Side-chain swaps in a nanobody modelled against a bacterial toxin

The target is a bacterial toxin, or possibly one domain of it. The site spans its N-terminal segment, a helix, neighbouring strands and the C-terminal helix. All structures and effects on binding described here are computed, not measured.

Target sequence: MKPFHWNPTKNQQLITQRGLSFDEIVQAIAQGQLLDVIEHPNTEQYSHQKIFIVKIKDYVYLVPFVENESEIFLKTIIPSRKMKKKYLGG

Starting nanobody: EVQLVESGGGLVQPGGSLRLSCAASGSIFRILRMAWYRQAPGKGRELVAGILGTGRTRYADSVKGRFTISRDNAKNTLYLQMNSLRPEDTAVYYCAFLIVEGSSTYISLYWGQGTLVTVSS

Folding the sequences together gives this model.
Amino acid sequence: MKPFHWNPTKNQQLITQRGLSFDEIVQAIAQGQLLDVIEHPNTEQYSHQKIFIVKIKDYVYLVPFVENESEIFLKTIIPSRKMKKKYLGG
Amino acid sequence: EVQLVESGGGLVQPGGSLRLSCAASGSIFRILRMAWYRQAPGKGRELVAGILGTGRTRYADSVKGRFTISRDNAKNTLYLQMNSLRPEDTAVYYCAFLIVEGSSTYISLYWGQGTLVTVSS
């Protein structure tokens, strides 16, 4: 059973706007490119959200998600120069 | 198919220690993430500690410095060493593995059945 889910409309927006889909995120994770899992920085407002730090090619993406016993729901995909520097070096 | 079995829970006094184990059996191609979660009565499930397949570890602020997550790669076993236990650590502890099964790219999330930790004076 696939644990990863997302809003299909959001996925299409990401494809259109950034050329990157949640399917590609899942593929990268399966291939061992999950660099870290961190808490959302605003834990008071977003205490149930965590963030996958994912490498695709030579760049790094933040993928906020919520998780329960049955699924991991991906919210969006955010490219991050800061996290690229932190995890891959400058 | 993968099965996870937790052990090591029990009753302990405040300040005490317990070591939880979670043994995985089945066909695992790649371990992406292993984690301990806990759920106190009337509360939601919360992450306690996680370890990625690469070895990187993360801890909830409430347990940092007291709990240590570790793994034994040869046995596919996850551990949680819990020291300086407090009454607020009382919960059912669950392990969760995010893995790639067999030789495919199929990702699965598995949960154990839980082991109860009670910390009471």
């Amino acid at each position: 059973m696939k644990p990863f889910h997302w809003n299909p409309t959001k996925n299409q927006q990401l494809i259109t706007q950034r050329g990157l889909s949640f399917d590609e995120i899942v593929q990268a994770i399966a291939q061992g490119q999950l660099l870290d899992v961190i808490e959302h920085p605003n834990t008071e407002q977003y205490s149930h959200q965590k963030i996958f730090i994912v490498k695709i090619k030579d760049y790094v993406y933040l993928v906020p998600f919520v998780e329960n016993e049955s699924e991991i729901f991906l919210k969006t995909i955010i490219p991050s120069r800061k996290m690229k520097k932190k995890y891959l070096g400058g | 198919e993968v099965q996870l079995v937790e052990s090591g829970g029990g009753l302990v006094q405040p300040g005490g220690s317990l070591r939880l184990s979670c043994a995985a059996s089945g066909s695992i191609f790649r371990i992406l993430r292993m984690a301990w979660y806990r759920q106190a009565p009337g509360k939601g499930r919360e992450l306690v500690a996680g370890i990625l397949g690469t070895g990187r570890t993360r801890y909830a602020d409430s347990v940092k410095g007291r709990f240590t997550i570790s793994r034994d790669n040869a046995k596919n076993t996850l551990y949680l060493q819990m020291n300086s236990l407090r009454p607020e650590d009382t919960a059912v502890y669950y392990c969760a593995f995010l893995i790639v099964e067999g030789s495919s790219t199929y990702i699965s999330l598995y949960w154990g059945q839980g082991t109860l930790v009670t910390v009471s004076s």

Residues are numbered sequentially along each chain, without an antibody numbering scheme. Every swap is in the binder, and the starting nanobody is the initial working design.

1. The complex between the target and the S108H/L109F variant is predicted to be weaker than that of the working design. In CDR3, Leu109 originally rests on target Pro3, which Ser108 only grazes. The variant has no reliable placement, so crowding by the two rings is only a possibility. Both swaps are dropped.

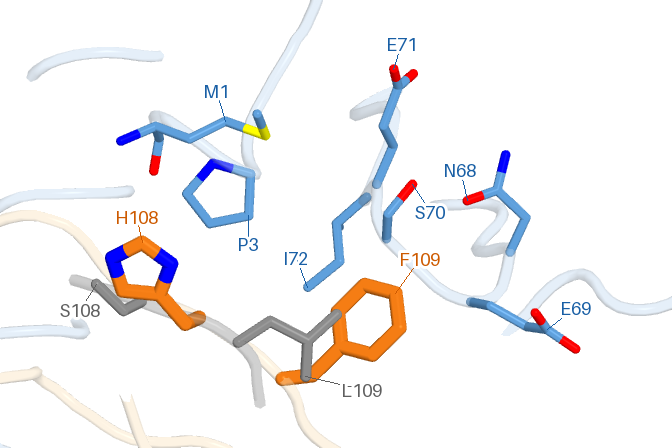
L109F and S108H near target Pro3, Glu69 and Ile72, with old side chains gray, new ones orange and target residues blue. These views use one predicted model apiece and draw its polar contacts as dashes; the text goes by what most predictions agree on, which may be fewer bonds.

2. Once I107A is introduced, the nanobody becomes a much weaker binder in the model. Ile107 of CDR3 lies against target Phe4 and Ala30, and with alanine no dependable complex emerges. A methyl group is probably too small to cover this hydrophobic patch, and isoleucine stays.

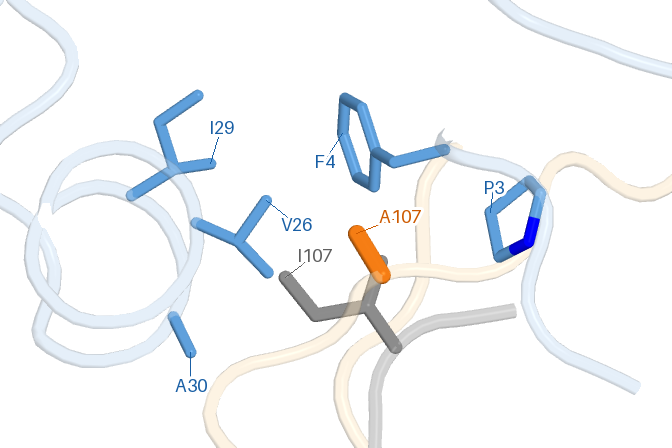
I107A laid onto the earlier design's pose, with target Phe4, Val26, Ile29 and Ala30.

3. Our calculations indicate that R33Y/G53N/Y106E disfavors complex formation. Beforehand, Arg33 (CDR1) skims target Val37 and Glu67, Gly53 (CDR2) has no lasting partner, and Tyr106 (CDR3) brushes target Met1. These marginal contacts do not explain the loss, and the variant's pose is uncertain. It is set aside.

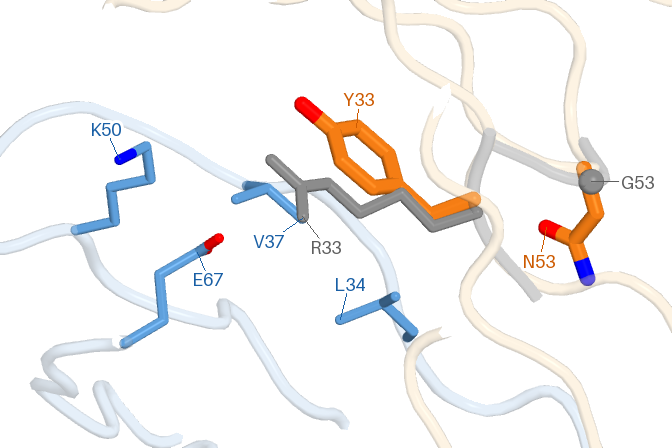
R33Y and G53N with target Leu34, Val37, Lys50 and Glu67.

4. Predicted binding verdict for T54N/Y106Q: improved. Thr54 in CDR2 has no stable contact, whereas Asn54 hydrogen-bonds to the backbone of target Leu35, plausibly because its amide reaches farther. Gln106 gives up the tyrosine's faint contact with target Met1. Elsewhere, binder Arg30, Leu52 and Leu98 gain packing on target Gln31, Val37 and Ile72, respectively. The pair shares the credit and enters the working design.

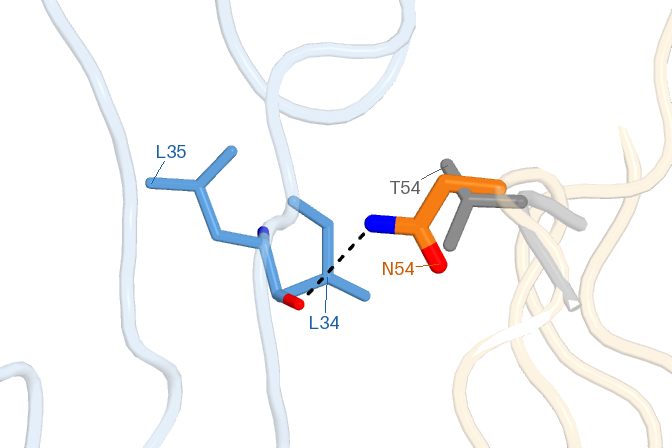
T54N beside target Leu34 and Leu35.

5. L32P/L52V is expected to improve binding. In CDR1, Pro32 keeps the leucine's contact with target Ile29 but leaves Ala30. In CDR2, Val52 holds target Leu34 and Asp36 but releases Val37, and binder Leu98 also parts from target Ile72. Lost packing does not explain a gain, though proline may stiffen its loop in a useful shape. Both swaps are carried forward.

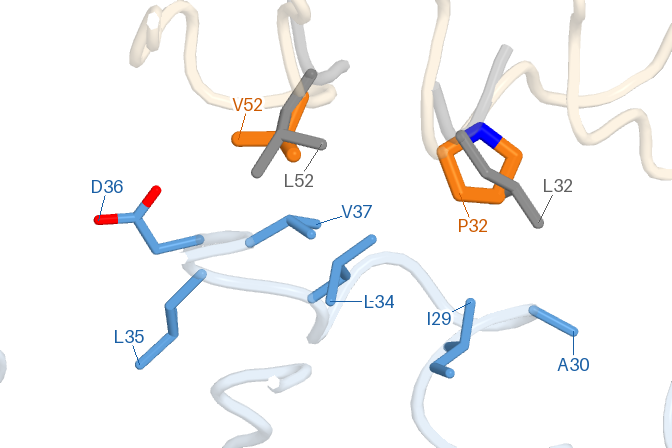
L52V and L32P with target Ile29, Ala30, Leu34, Asp36 and Val37.

6. The R33E/R58K variant is predicted to bind far less tightly than the working design. Glu33 lies on target Val37, as arginine does. Arg58 of CDR2 forms a salt bridge with target Asp36, despite the like charge of nearby target Lys86, whereas Lys58 turns to Val37 and its backbone. Framework Tyr37 also trades target Glu67 for Lys50. The missing salt bridge is a plausible cause, although the new acid at 33 may contribute. Neither swap is kept.

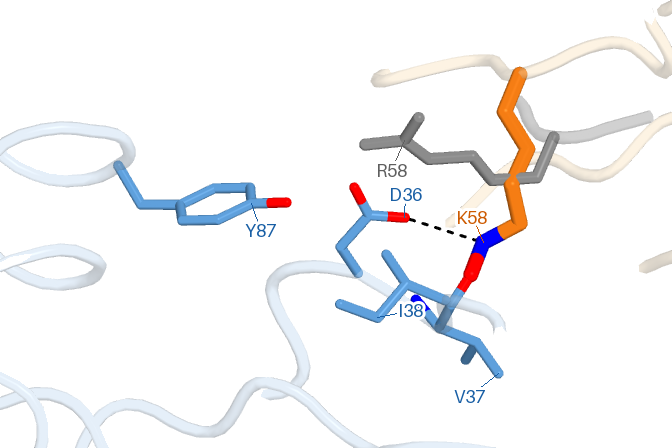
R58K with target Asp36, Val37, Ile38 and Tyr87.

7. With R33Y introduced, the nanobody becomes a tighter binder by prediction. Tyr33 retains the contact with target Val37 and adds Leu34, suggesting that a flat ring suits these hydrophobic side chains better than a charged group does. Framework Tyr37 moves from target Glu67 to Lys50, and framework Arg45 leaves target Glu69. The swap is adopted. Its poor showing in variant 3 may reflect the accompanying swaps or the earlier background.

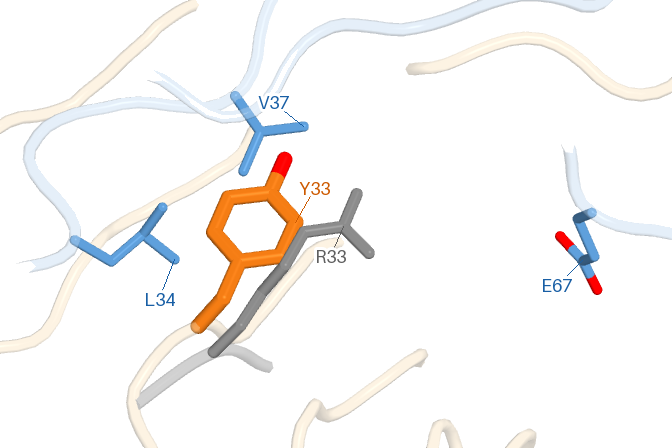
R33Y with target Leu34, Val37 and Glu67.

8. Our calculations indicate that S108G/L109Q is roughly neutral toward complex formation. Gly108 loses most of the serine's packing on target Met1. Gln109 preserves the leucine's main-chain hydrogen bond to target Lys2 and its packing on Ile72, and now hydrogen-bonds to Glu67. Binder Asn54 regains its bond to target Leu35, but Ile107 loses a main-chain bond to target Phe4 and contact with Val26. Gains and losses may cancel, and the working design stands.

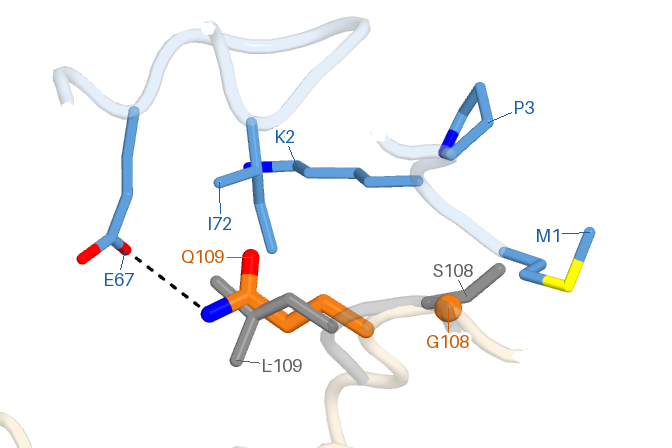
L109Q and S108G with target Met1, Lys2, Glu67 and Ile72.

9. Computed binding verdict for V52L/T105L: worsened. Leu52 covers the same target stretch as valine, Leu34 to Asp36, while Leu105 in CDR3 loses the threonine's light touch on the target helix. Binder Tyr33 slips off target Leu34, and the main-chain bond between binder Ile107 and target Phe4 disappears. The larger residue at 52 may displace Tyr33, but the swaps are not separated, and both are discarded.

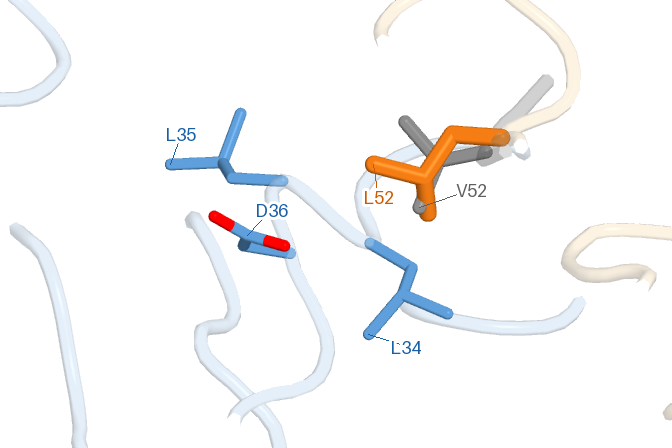
V52L against target Leu34, Leu35 and Asp36.

10. R30Y/I107L/Y110M is expected to leave binding about as is. Tyr30 in CDR1 replaces the arginine's hydrogen bond to the target Ala30 backbone with packing on Ala30 and Gly32. Leu107 still covers target Phe4, Val26 and Ile29, without isoleucine's Ala30 contact or main-chain bond to Phe4. Met110 sits on target Met1 as tyrosine does. Most hydrophobic coverage survives, which may explain the tolerance. The swaps are not taken up.

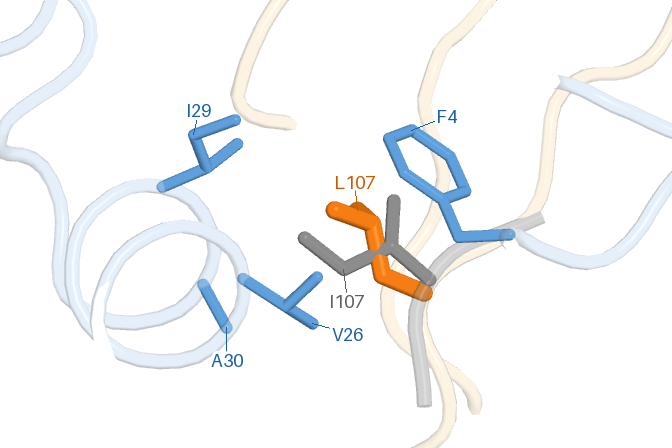
I107L with target Phe4, Val26, Ile29 and Ala30.

11. The modelled complex with the L98N/L109V/Y110K variant is much weaker than that of the working design. Before these CDR3 swaps, Leu98 packs against target Phe4 and Phe52, Leu109 against Glu67 and Ile72, and Tyr110 against Met1. Afterwards the binder cannot be placed with confidence. Polar groups at 98 and 110 and a shorter side chain at 109 could each erode this packing. None is retained.

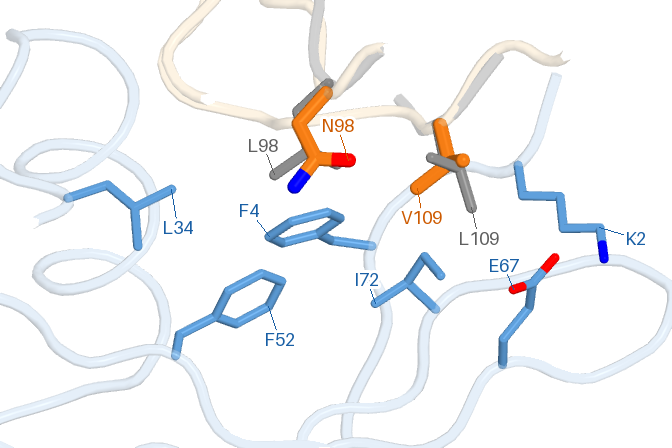
L109V and L98N laid onto the earlier design's pose, with target Phe4, Phe52, Glu67 and Ile72.

12. Once E101D/I107L/L109Q is in place, the nanobody is computed to be a tighter binder. Neither acid at CDR3 position 101 contacts the target steadily. Leu107 packs as in variant 10, and Gln109 again adds a hydrogen bond to target Glu67, which suits an amide donor. Framework Tyr37 returns from target Lys50 to Glu67 as Trp111 loses its bond there, and binder Asn54 bonds to target Leu35 again. I107L and L109Q each appeared in a neutral variant, so the credit belongs to the combination, which becomes the working design.

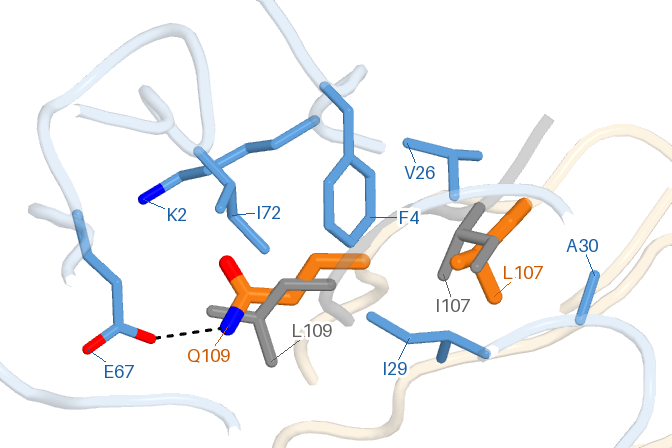
I107L and L109Q with target Phe4, Val26, Ile29, Glu67 and Ile72.

13. Our calculations indicate that V100I/Y110G disfavors the complex. Ile100 in CDR3 meets target Ala30 just as valine does, while Gly110 scarcely reaches target Met1. Binder Tyr37 switches from target Glu67 to Lys50, and Val52 leaves target Asp36. Uncovering Met1 or loosening the loop with glycine could be responsible. The pair is dropped.

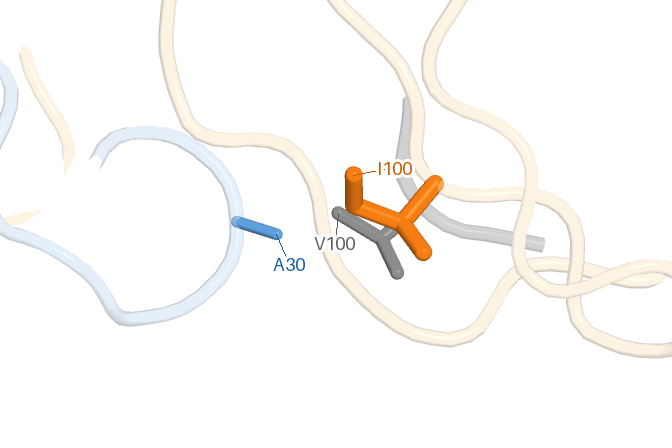
V100I beside target Ala30.

14. Predicted binding verdict for R30S/L98V/S108L: worsened. Ser30 lacks the arginine's hydrogen bond to the target Ala30 backbone and its packing on Gln31 and Gly32. Val98 keeps target Phe4 but falls short of Phe52. Leu108 adds target Pro3 to Met1, which apparently does not offset the shortened side chains or the lost hydrogen bonds of binder Tyr37 and Asn54. The working design is unchanged.

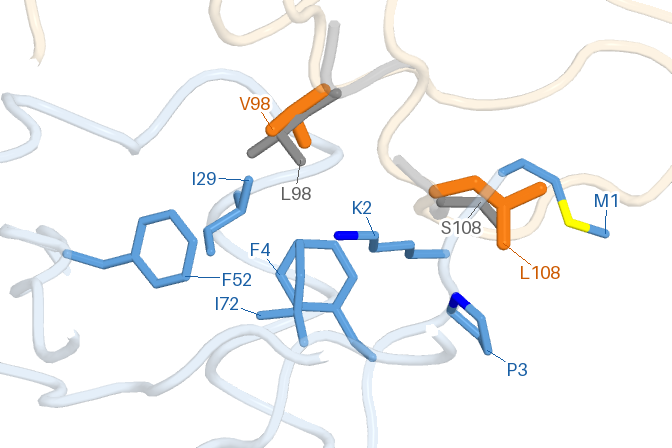
S108L and L98V with target Met1, Pro3, Phe4 and Phe52.

15. R58K/L107Y is expected to weaken binding greatly. It replaces both the arginine paired with target Asp36 and the leucine seated on target Phe4, Val26 and Ile29, and no trustworthy pose results. Tyrosine may be too bulky here, but R58K also accompanies the large loss in variant 6, so either could be responsible. Both are rejected.

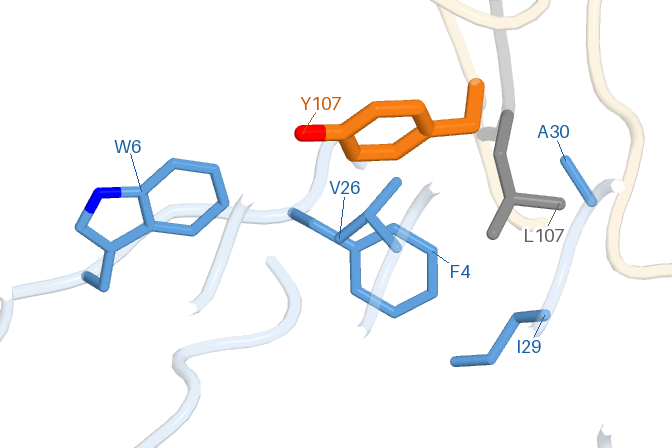
L107Y with target Phe4, Trp6, Val26 and Ile29.

16. The F29Y/P32L/L107V variant is predicted to form a much looser complex than the working design. Position 29 in CDR1 makes no steady contact with either ring. Leu32 regains target Ala30, while Val107 exchanges target Ile29 for Ala30. Binder Arg30, Tyr33 and Tyr37 lose target Gln31, Leu34 and Glu67, respectively. A more flexible CDR1 and an undersized residue at 107 would fit variants 5 and 2, though neither is isolated here. The swaps are not kept.

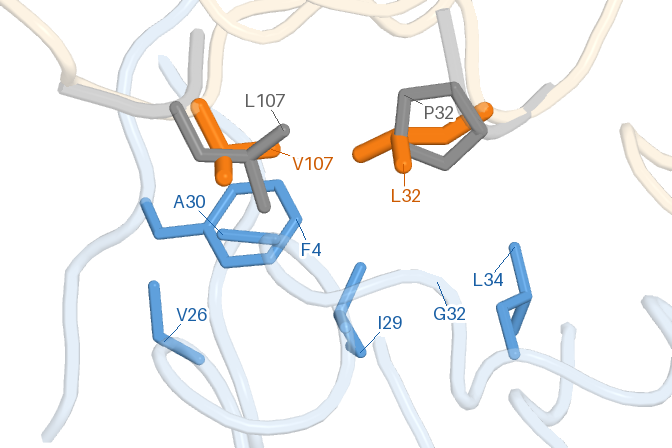
L107V and P32L with target Phe4, Val26, Ile29 and Ala30.

The best design overall is variant 12, which carries L32P/R33Y/L52V/T54N/E101D/Y106Q/I107L/L109Q. It is predicted to bind far better than the starting nanobody, and its interface is modelled with confidence.

Final sequence: EVQLVESGGGLVQPGGSLRLSCAASGSIFRIPYMAWYRQAPGKGRELVAGIVGNGRTRYADSVKGRFTISRDNAKNTLYLQMNSLRPEDTAVYYCAFLIVDGSSTQLSQYWGQGTLVTVSS

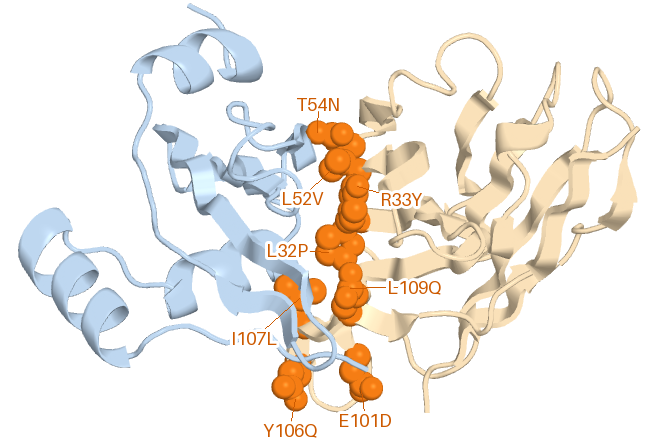
The final complex, with the target pale blue, the binder pale orange and side chains that differ from the start as orange spheres.

On the hydrophobic surface formed by target Phe4, Val26, Ile29 and Phe52, the predictions favor aliphatic side chains of intermediate size: leucine or isoleucine at binder position 107, leucine at 98 and the smaller proline at 32. Along target Leu34 to Val37, they favor tyrosine at 33, a compact valine at 52, an asparagine at 54 that reaches the backbone, and arginines at 56 and 58 paired with target Asp36. At the margins, the favored design has Arg30 bonding to the target Ala30 backbone, Gln109 and Tyr37 bonding to target Glu67, and Tyr110 covering target Met1.

The predictions argue most directly against alanine at 107. With less certainty, because these swaps come in groups, they also argue against valine or tyrosine at 107, lysine at 58, a shorter or polar residue at 98, phenylalanine or valine at 109, and glycine or lysine at 110.